Engineer: The site on this Halobacteriales sterol carrier protein is crowded with aspartates and glutamates, with a few nonpolar side chains among them. How does a minibinder cover so much charge when burying it costs hydration?

The target is: MADTFPSEEWMAAWRETVNADEEYGEKAAEWGVDFDGDMVFYLAADDRLPEDRLFFVELEGGTVHDTYEIGSLDEVAHGFVFRGIYSDWVRLTQGAVGAIDGLMTGTFELDGDMQRVLQFSDAAARLVDLAAAVESDYRY

The starting binder is: NELKERAIAKVRAAAEEIIELVEELGSGPGNKRLVFRTKKQIERAQNRAIHQIIREDLSEEELEEIVAEFIEELVDILEDFIKALQ

Computed backbone of the complex, before any changes:
Amino acid sequence: MADTFPSEEWMAAWRETVNADEEYGEKAAEWGVDFDGDMVFYLAADDRLPEDRLFFVELEGGTVHDTYEIGSLDEVAHGFVFRGIYSDWVRLTQGAVGAIDGLMTGTFELDGDMQRVLQFSDAAARLVDLAAAVESDYRY
Amino acid sequence: NELKERAIAKVRAAAEEIIELVEELGSGPGNKRLVFRTKKQIERAQNRAIHQIIREDLSEEELEEIVAEFIEELVDILEDFIKALQ
Repeated sequence: MADTFPSEEWMAAWRETVNADEEYGEKAAEWGVDFDGDMVFYLAADDRLPEDRLFFVELEGGTVHDTYEIGSLDEVAHGFVFRGIYSDWVRLTQGAVGAIDGLMTGTFELDGDMQRVLQFSDAAARLVDLAAAVESDYRY
Repeated sequence: NELKERAIAKVRAAAEEIIELVEELGSGPGNKRLVFRTKKQIERAQNRAIHQIIREDLSEEELEEIVAEFIEELVDILEDFIKALQ
């Protein structure tokens, strides 16, 4: 059964997929261990998505510990915000654009320590690959 | 609503107070990682409590219960921190 992207159900399916993946677990083993690795996925509104959608992700030690939707950035303590418009997020989750390439071209914006993200570029690539494995309904 | 705002304020105030205590008690050498981890535990607990308060249609009694449970969690975090201090 496909989950609507974006939704809490989609995020939960992605979390399960990531947490079952040994490769991600190995590549991200040190993410968030000695710094705040918790992140907000910020899907900005565009022609298709009528309002911003924000999802908090507890990301640490090669595991996604929790995911839930929030209304604004100040609702959660977080170390990173990964922001882009909905249509670019769709391309990302379909494997059509990479997270690092998106940051370098300005397609996505990062608030947080960019050097940390670049040090973990293989883990970031794996997260995107795993998002493409989630059965998704892109109804917007 | 005013009830939710007051509950959130209590959650934030309690978290701030315990974070300050953790920083003070853990100021000695050798405790930097422990202090960081403890503050992160407190922040995640705060995030979840605030999320519950915002999302749910809650009575005054239910809001008080969420705050009370959060405070119990903070006490547990603090106790574990104190046991681990060098």

Analyst: Every structure and change in binding here is a computer's prediction, with nothing measured. The starting design lays its second helix across the site, facing the acids with arginines and a lysine. Each step is compared with the reference, the best design so far.

Engineer: What does Glu43Leu do, in the binder's second helix?

Analyst: It scores above the start and becomes the reference. Glu43 lies against the target's Ala77, close to the like charge of Asp36. Leucine keeps the Ala77 contact and probably helps by replacing repulsion with nonpolar packing.

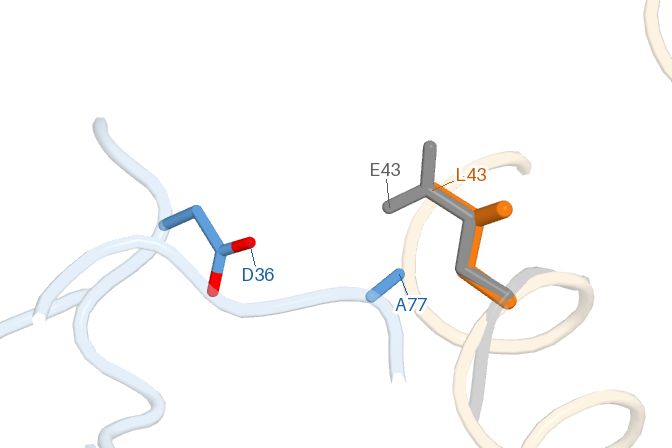
Glu43Leu near the target's Asp36 and Ala77, with the old side chain gray, the new orange and target residues blue. Each close-up shows one of several predicted models, with close polar atoms joined by dashes; the text counts only contacts that most of the models share.

Engineer: And Glu16Ala in the first helix, with Asn47Ser and Ile54Tyr in the second?

Analyst: The trio scores below the reference. Serine still touches the target's Val76 but loses asparagine's packing and backbone hydrogen bond with Ala77. The binder's Arg12 also loses its hydrogen bond to the target's Asp74 backbone. Position 54 stays against Glu75, and 16 has no steady contact. The lost bonds may matter, but no edit is isolated.

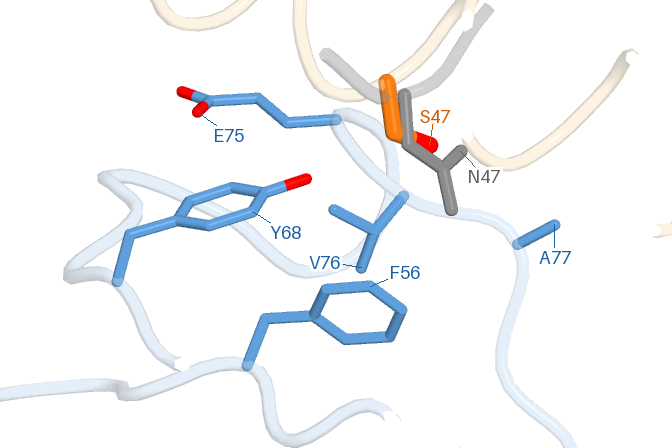
Asn47Ser with the target's Tyr68, Val76 and Ala77.

Engineer: Suppose Ile54Tyr comes with Ile8Val and Leu21Arg, both in the first helix?

Analyst: This combination scores above the reference, and all three edits carry forward. Binder positions 8 and 21 make no lasting target contact, before or after. Tyr54 rests on the target's Glu75, as isoleucine does, and the binder's Ile50 now joins it. Fuller packing could explain the gain, though the credit belongs to the set.

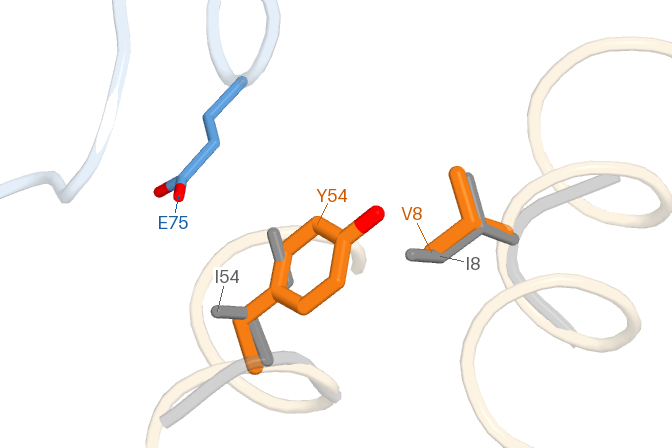
Ile54Tyr and Ile8Val, with the target's Glu75.

Engineer: What about Glu61Gly, in the third helix?

Analyst: It scores level with the reference and is not kept. Neither residue holds a target contact. The binder's Arg55 loses its salt bridge to the target's Glu8, which suggests that pairing is dispensable.

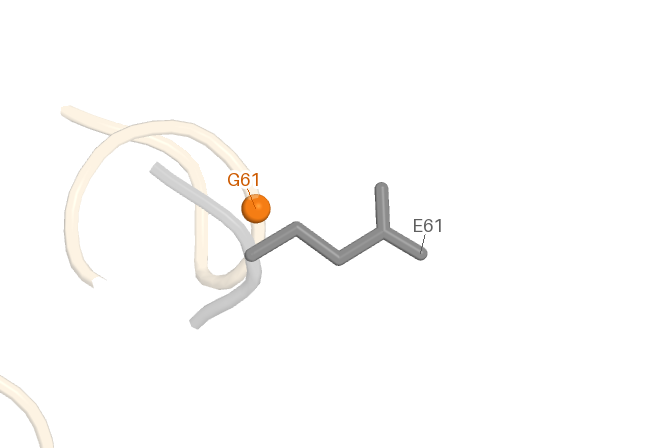
Glu61Gly, with no target residue close enough to draw.

Engineer: Back on the second helix, Lys32Ala?

Analyst: It scores about the same, so the reference stands. Neither side chain steadily reaches the target, so this positive charge seems to contribute little.

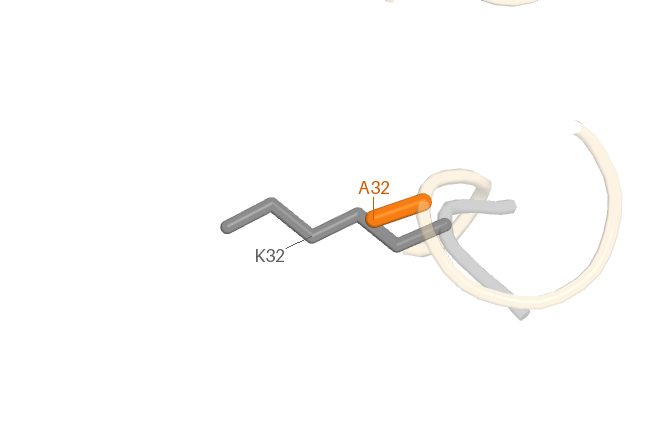
Lys32Ala, with no target residue within drawing range.

Engineer: How does Phe36Trp fare?

Analyst: Tryptophan scores below the reference. Phenylalanine sits against Asp34 and Phe35 in a target loop, and the larger ring adds Asp36. The contacts alone don't explain the decline.

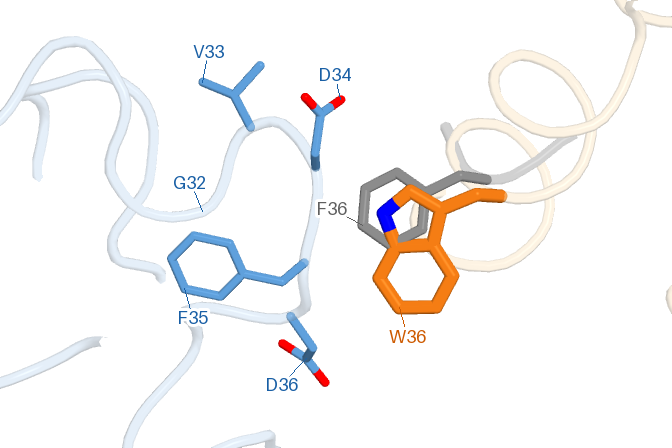
Phe36Trp beside the target's Asp34, Phe35 and Asp36.

Engineer: Take Arg33Ser, Arg44Glu and Arg55Ile together.

Analyst: They score far below the reference. Positions 33 and 55 give up their salt bridges to the target's Asp34 and Glu8. Glu44 puts negative charge beside Asp38, Glu58 and Glu60, all partners of Arg44. The binder's Arg48, Ile50 and His51 also lose contacts. The charge reversal is the likeliest culprit, but it is not tested alone.

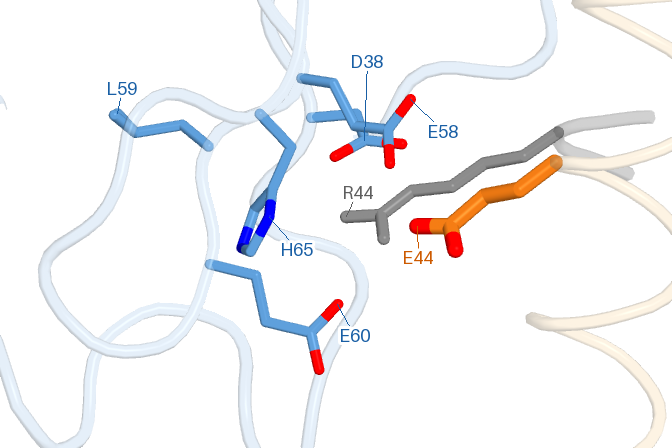
Arg44Glu among the target's Asp38, Glu58 and Glu60.

Engineer: And Arg33Leu by itself?

Analyst: It scores on a par with the reference, which stays. Packing replaces the salt bridge to the target's Asp34, and the binder's Arg48 gains contact with Tyr68. Charge appears optional at 33.

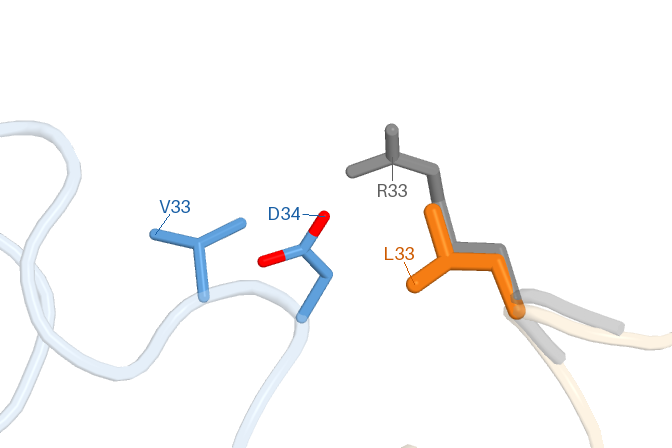
Arg33Leu near the target's Val33 and Asp34.

Engineer: What happens with His51Val, further along that helix?

Analyst: Valine scores above the reference and is adopted. Histidine touches the target's Tyr68 and hydrogen-bonds to the Glu69 backbone. Valine forfeits that bond but nestles against Tyr68 and Ile70, while the binder's Arg48 also settles on Tyr68. A compact nonpolar group seems to suit this hydrophobic patch.

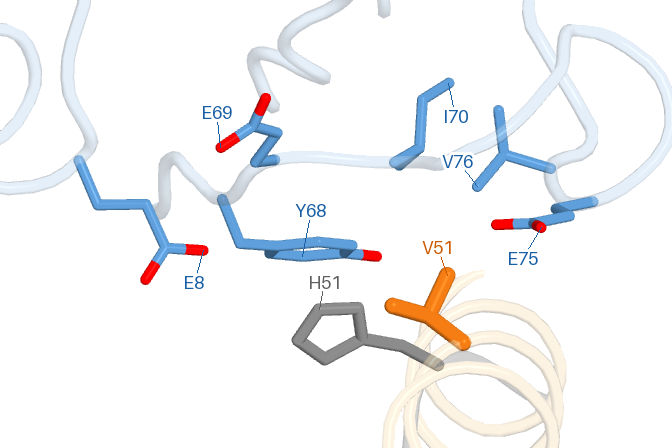
His51Val with the target's Tyr68, Glu69 and Ile70.

Engineer: What of Arg12Phe, Leu43Asn and Arg48Met combined?

Analyst: The result scores far below the reference, with no reliable placement on the target. The original residues supply the bond to the target's Asp74 backbone, packing on Ala77 and Tyr68, and salt bridges to Glu58 and Asp66. What replaces these is unknown.

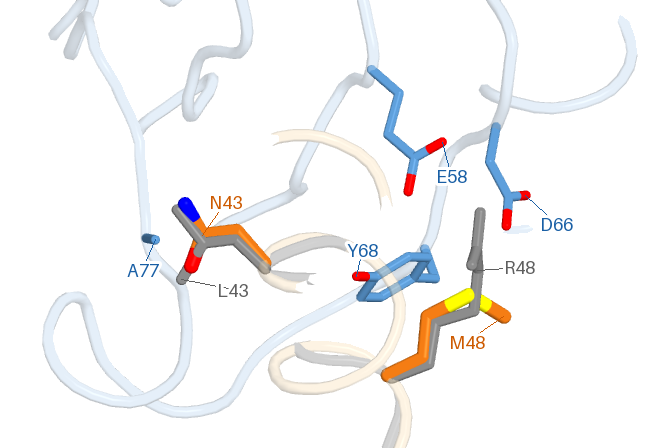
Arg48Met and Leu43Asn laid onto the reference pose, near the target's Glu58, Asp66, Tyr68 and Ala77.

Engineer: Then Leu43Asn alone?

Analyst: That also scores far below the reference. Asparagine still touches the target's Ala77, so contact alone is insufficient. As leucine also beats glutamate, this spot probably favors a nonpolar partner for alanine's methyl group.

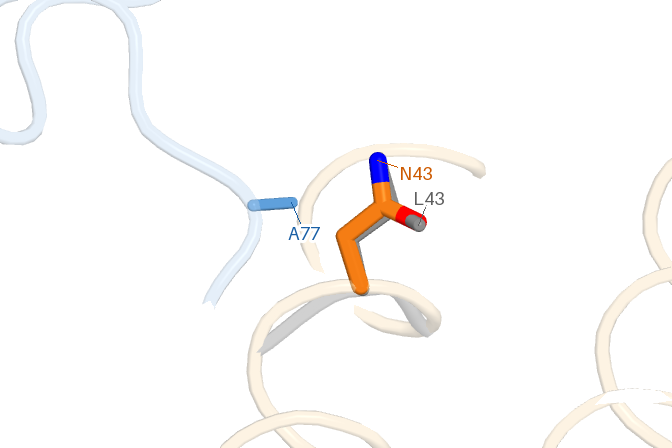
Leu43Asn beside the target's Ala77.

Engineer: How about Leu43Ser, Asn47Ser and Arg48Gln?

Analyst: Together they score below the reference. Ser43 only grazes the target's Ala77. Ser47 keeps the Val76 contact and the backbone bond but no longer packs against Ala77. Gln48 stays on Tyr68 without the salt bridges to Glu58 and Asp66. Any of these losses could contribute.

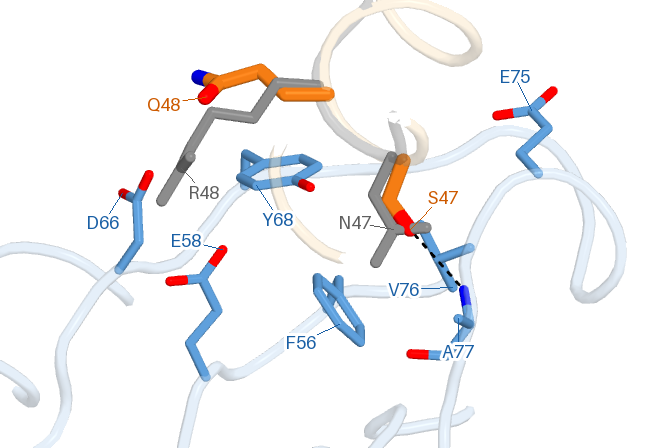
Asn47Ser and Arg48Gln with the target's Glu58, Asp66, Tyr68, Val76 and Ala77.

Engineer: Does Arg48Lys change anything?

Analyst: It scores much like the reference, so arginine stays. Lysine loses the target's Glu58 but pairs with Asp66 and lies against both it and Tyr68. Either long, positive side chain seems adequate.

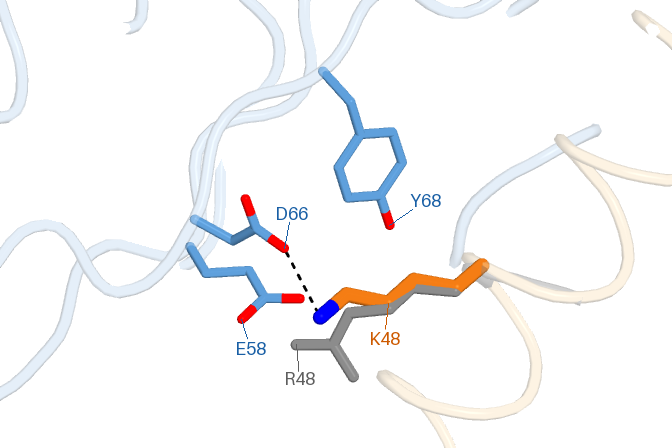
Arg48Lys near the target's Glu58, Asp66 and Tyr68.

Engineer: And Ile50His?

Analyst: Histidine scores below the reference. It trades packing on the target's Glu75 for a hydrogen bond to that residue's backbone. The binder's Arg12, Leu43 and Val51 lose Asp74, Ala77 and Ile70 respectively, suggesting the new bond comes with a poorer overall fit.

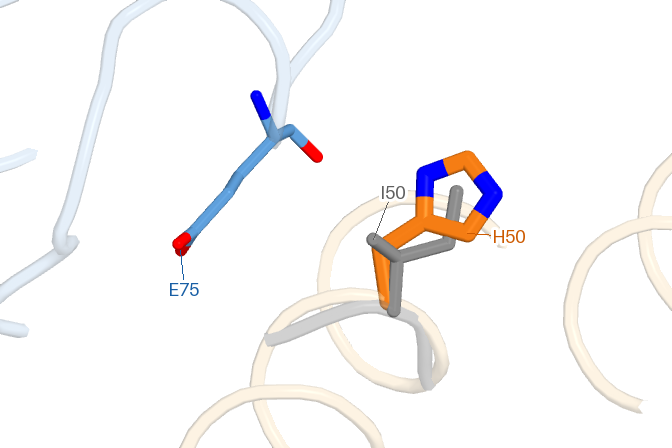
Ile50His beside the target's Glu75.

Engineer: Next door, Val51Phe?

Analyst: This scores far below the reference and yields no trustworthy pose. Valine fits against the target's Tyr68 and Ile70. Since it outperforms both histidine and phenylalanine, the space may be too tight for a ring.

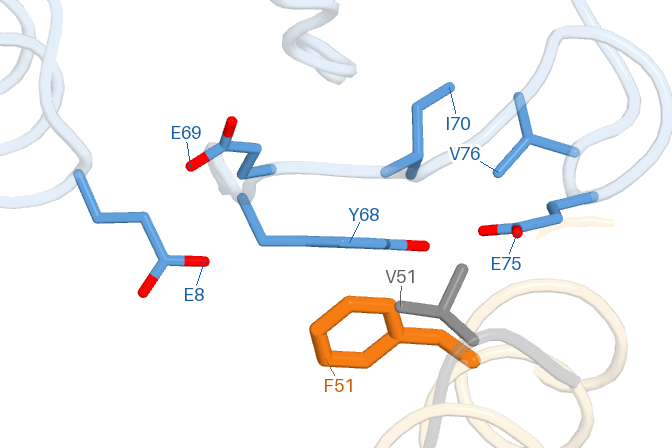
Val51Phe with the target's Tyr68 and Ile70.

Engineer: Where does Lys40Ile land?

Analyst: It scores far below the reference. Lysine lies along the target's Asp36 and Asp38, while isoleucine reaches only Asp36. The binder's Arg37 gains a hydrogen bond to the Val33 backbone, without making up the loss. This acidic loop probably prefers lysine's reach and charge, although the reference shows no salt bridge here.

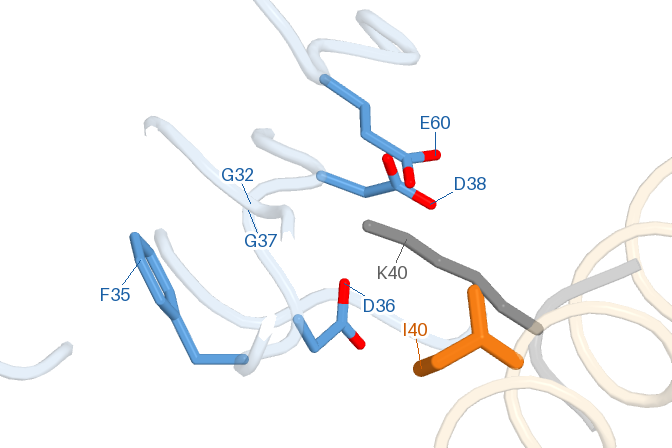
Lys40Ile near the target's Asp36 and Asp38.

Engineer: What comes of Asn47Tyr?

Analyst: Tyrosine scores far below the reference, leaving the binder's position uncertain. Asparagine tucks against the target's Val76 and Ala77 and bonds to the latter's backbone. A bulky ring probably cannot reproduce that close fit.

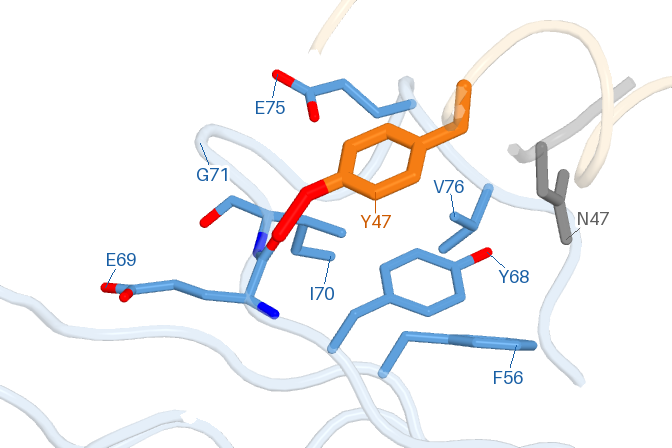
Asn47Tyr with the target's Phe56, Tyr68 and Val76.

Engineer: And Arg44Leu?

Analyst: It scores far below the reference, and no dependable complex emerges. Arginine bridges the target's Asp38, Glu58 and Glu60. Neither leucine nor the earlier glutamate can offset those charges, so this cluster likely needs a positive partner.

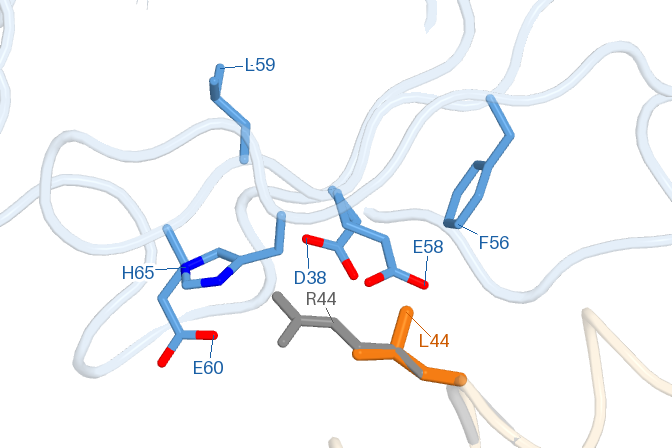
Arg44Leu laid onto the reference pose, among the target's Asp38, Glu58 and Glu60.

Engineer: How does Tyr54Glu compare?

Analyst: Glutamate scores below the reference. It still touches the target's Glu75, but an acid presumably makes a poorer neighbor for it than an uncharged ring.

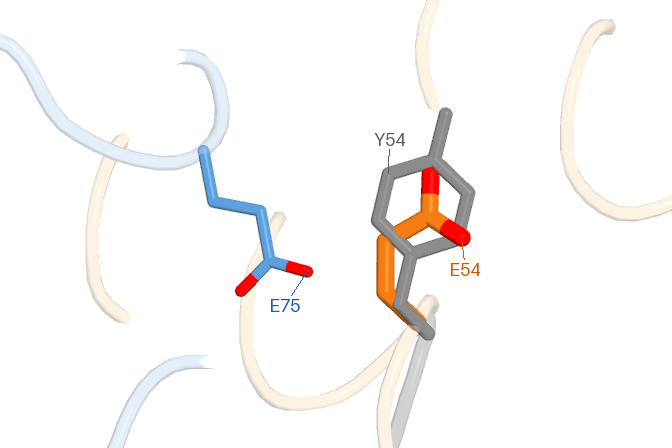
Tyr54Glu beside the target's Glu75.

Engineer: Which design comes out best overall?

Analyst: The one carrying Ile8Val, Leu21Arg, Glu43Leu, His51Val and Ile54Tyr. It scores far above the start, with a confidently predicted interface.

Its sequence is: NELKERAVAKVRAAAEEIIERVEELGSGPGNKRLVFRTKKQILRAQNRAIVQIYREDLSEEELEEIVAEFIEELVDILEDFIKALQ

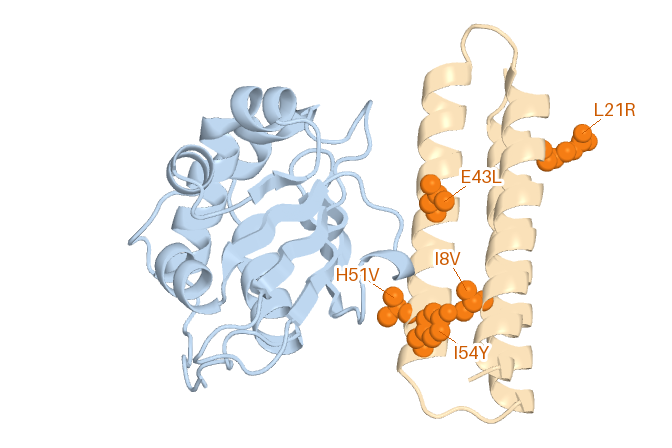
The final complex, with the target pale blue, the binder pale orange and the changed side chains as orange spheres.

Engineer: So what does this target want from a binder?

Analyst: The predictions favor a helix that puts positive charge against clustered acids and fitted nonpolar groups between them. The binder's Arg44 and Lys40 face the acids around the target's Asp38, while arginine or lysine at 48 reaches Asp66. Leu43 covers Ala77, compact Val51 meets Tyr68 and Ile70, and Asn47 bonds to the Ala77 backbone. Ile50 and Tyr54 flank Glu75, and phenylalanine is preferred to tryptophan at 36. The salt bridges from 33 and 55 look less important.

The predictions argue against acids at 43, 44 or 54, polar replacements at 43 or 50, nonpolar replacements at 40 or 44, and large rings at 47 or 51.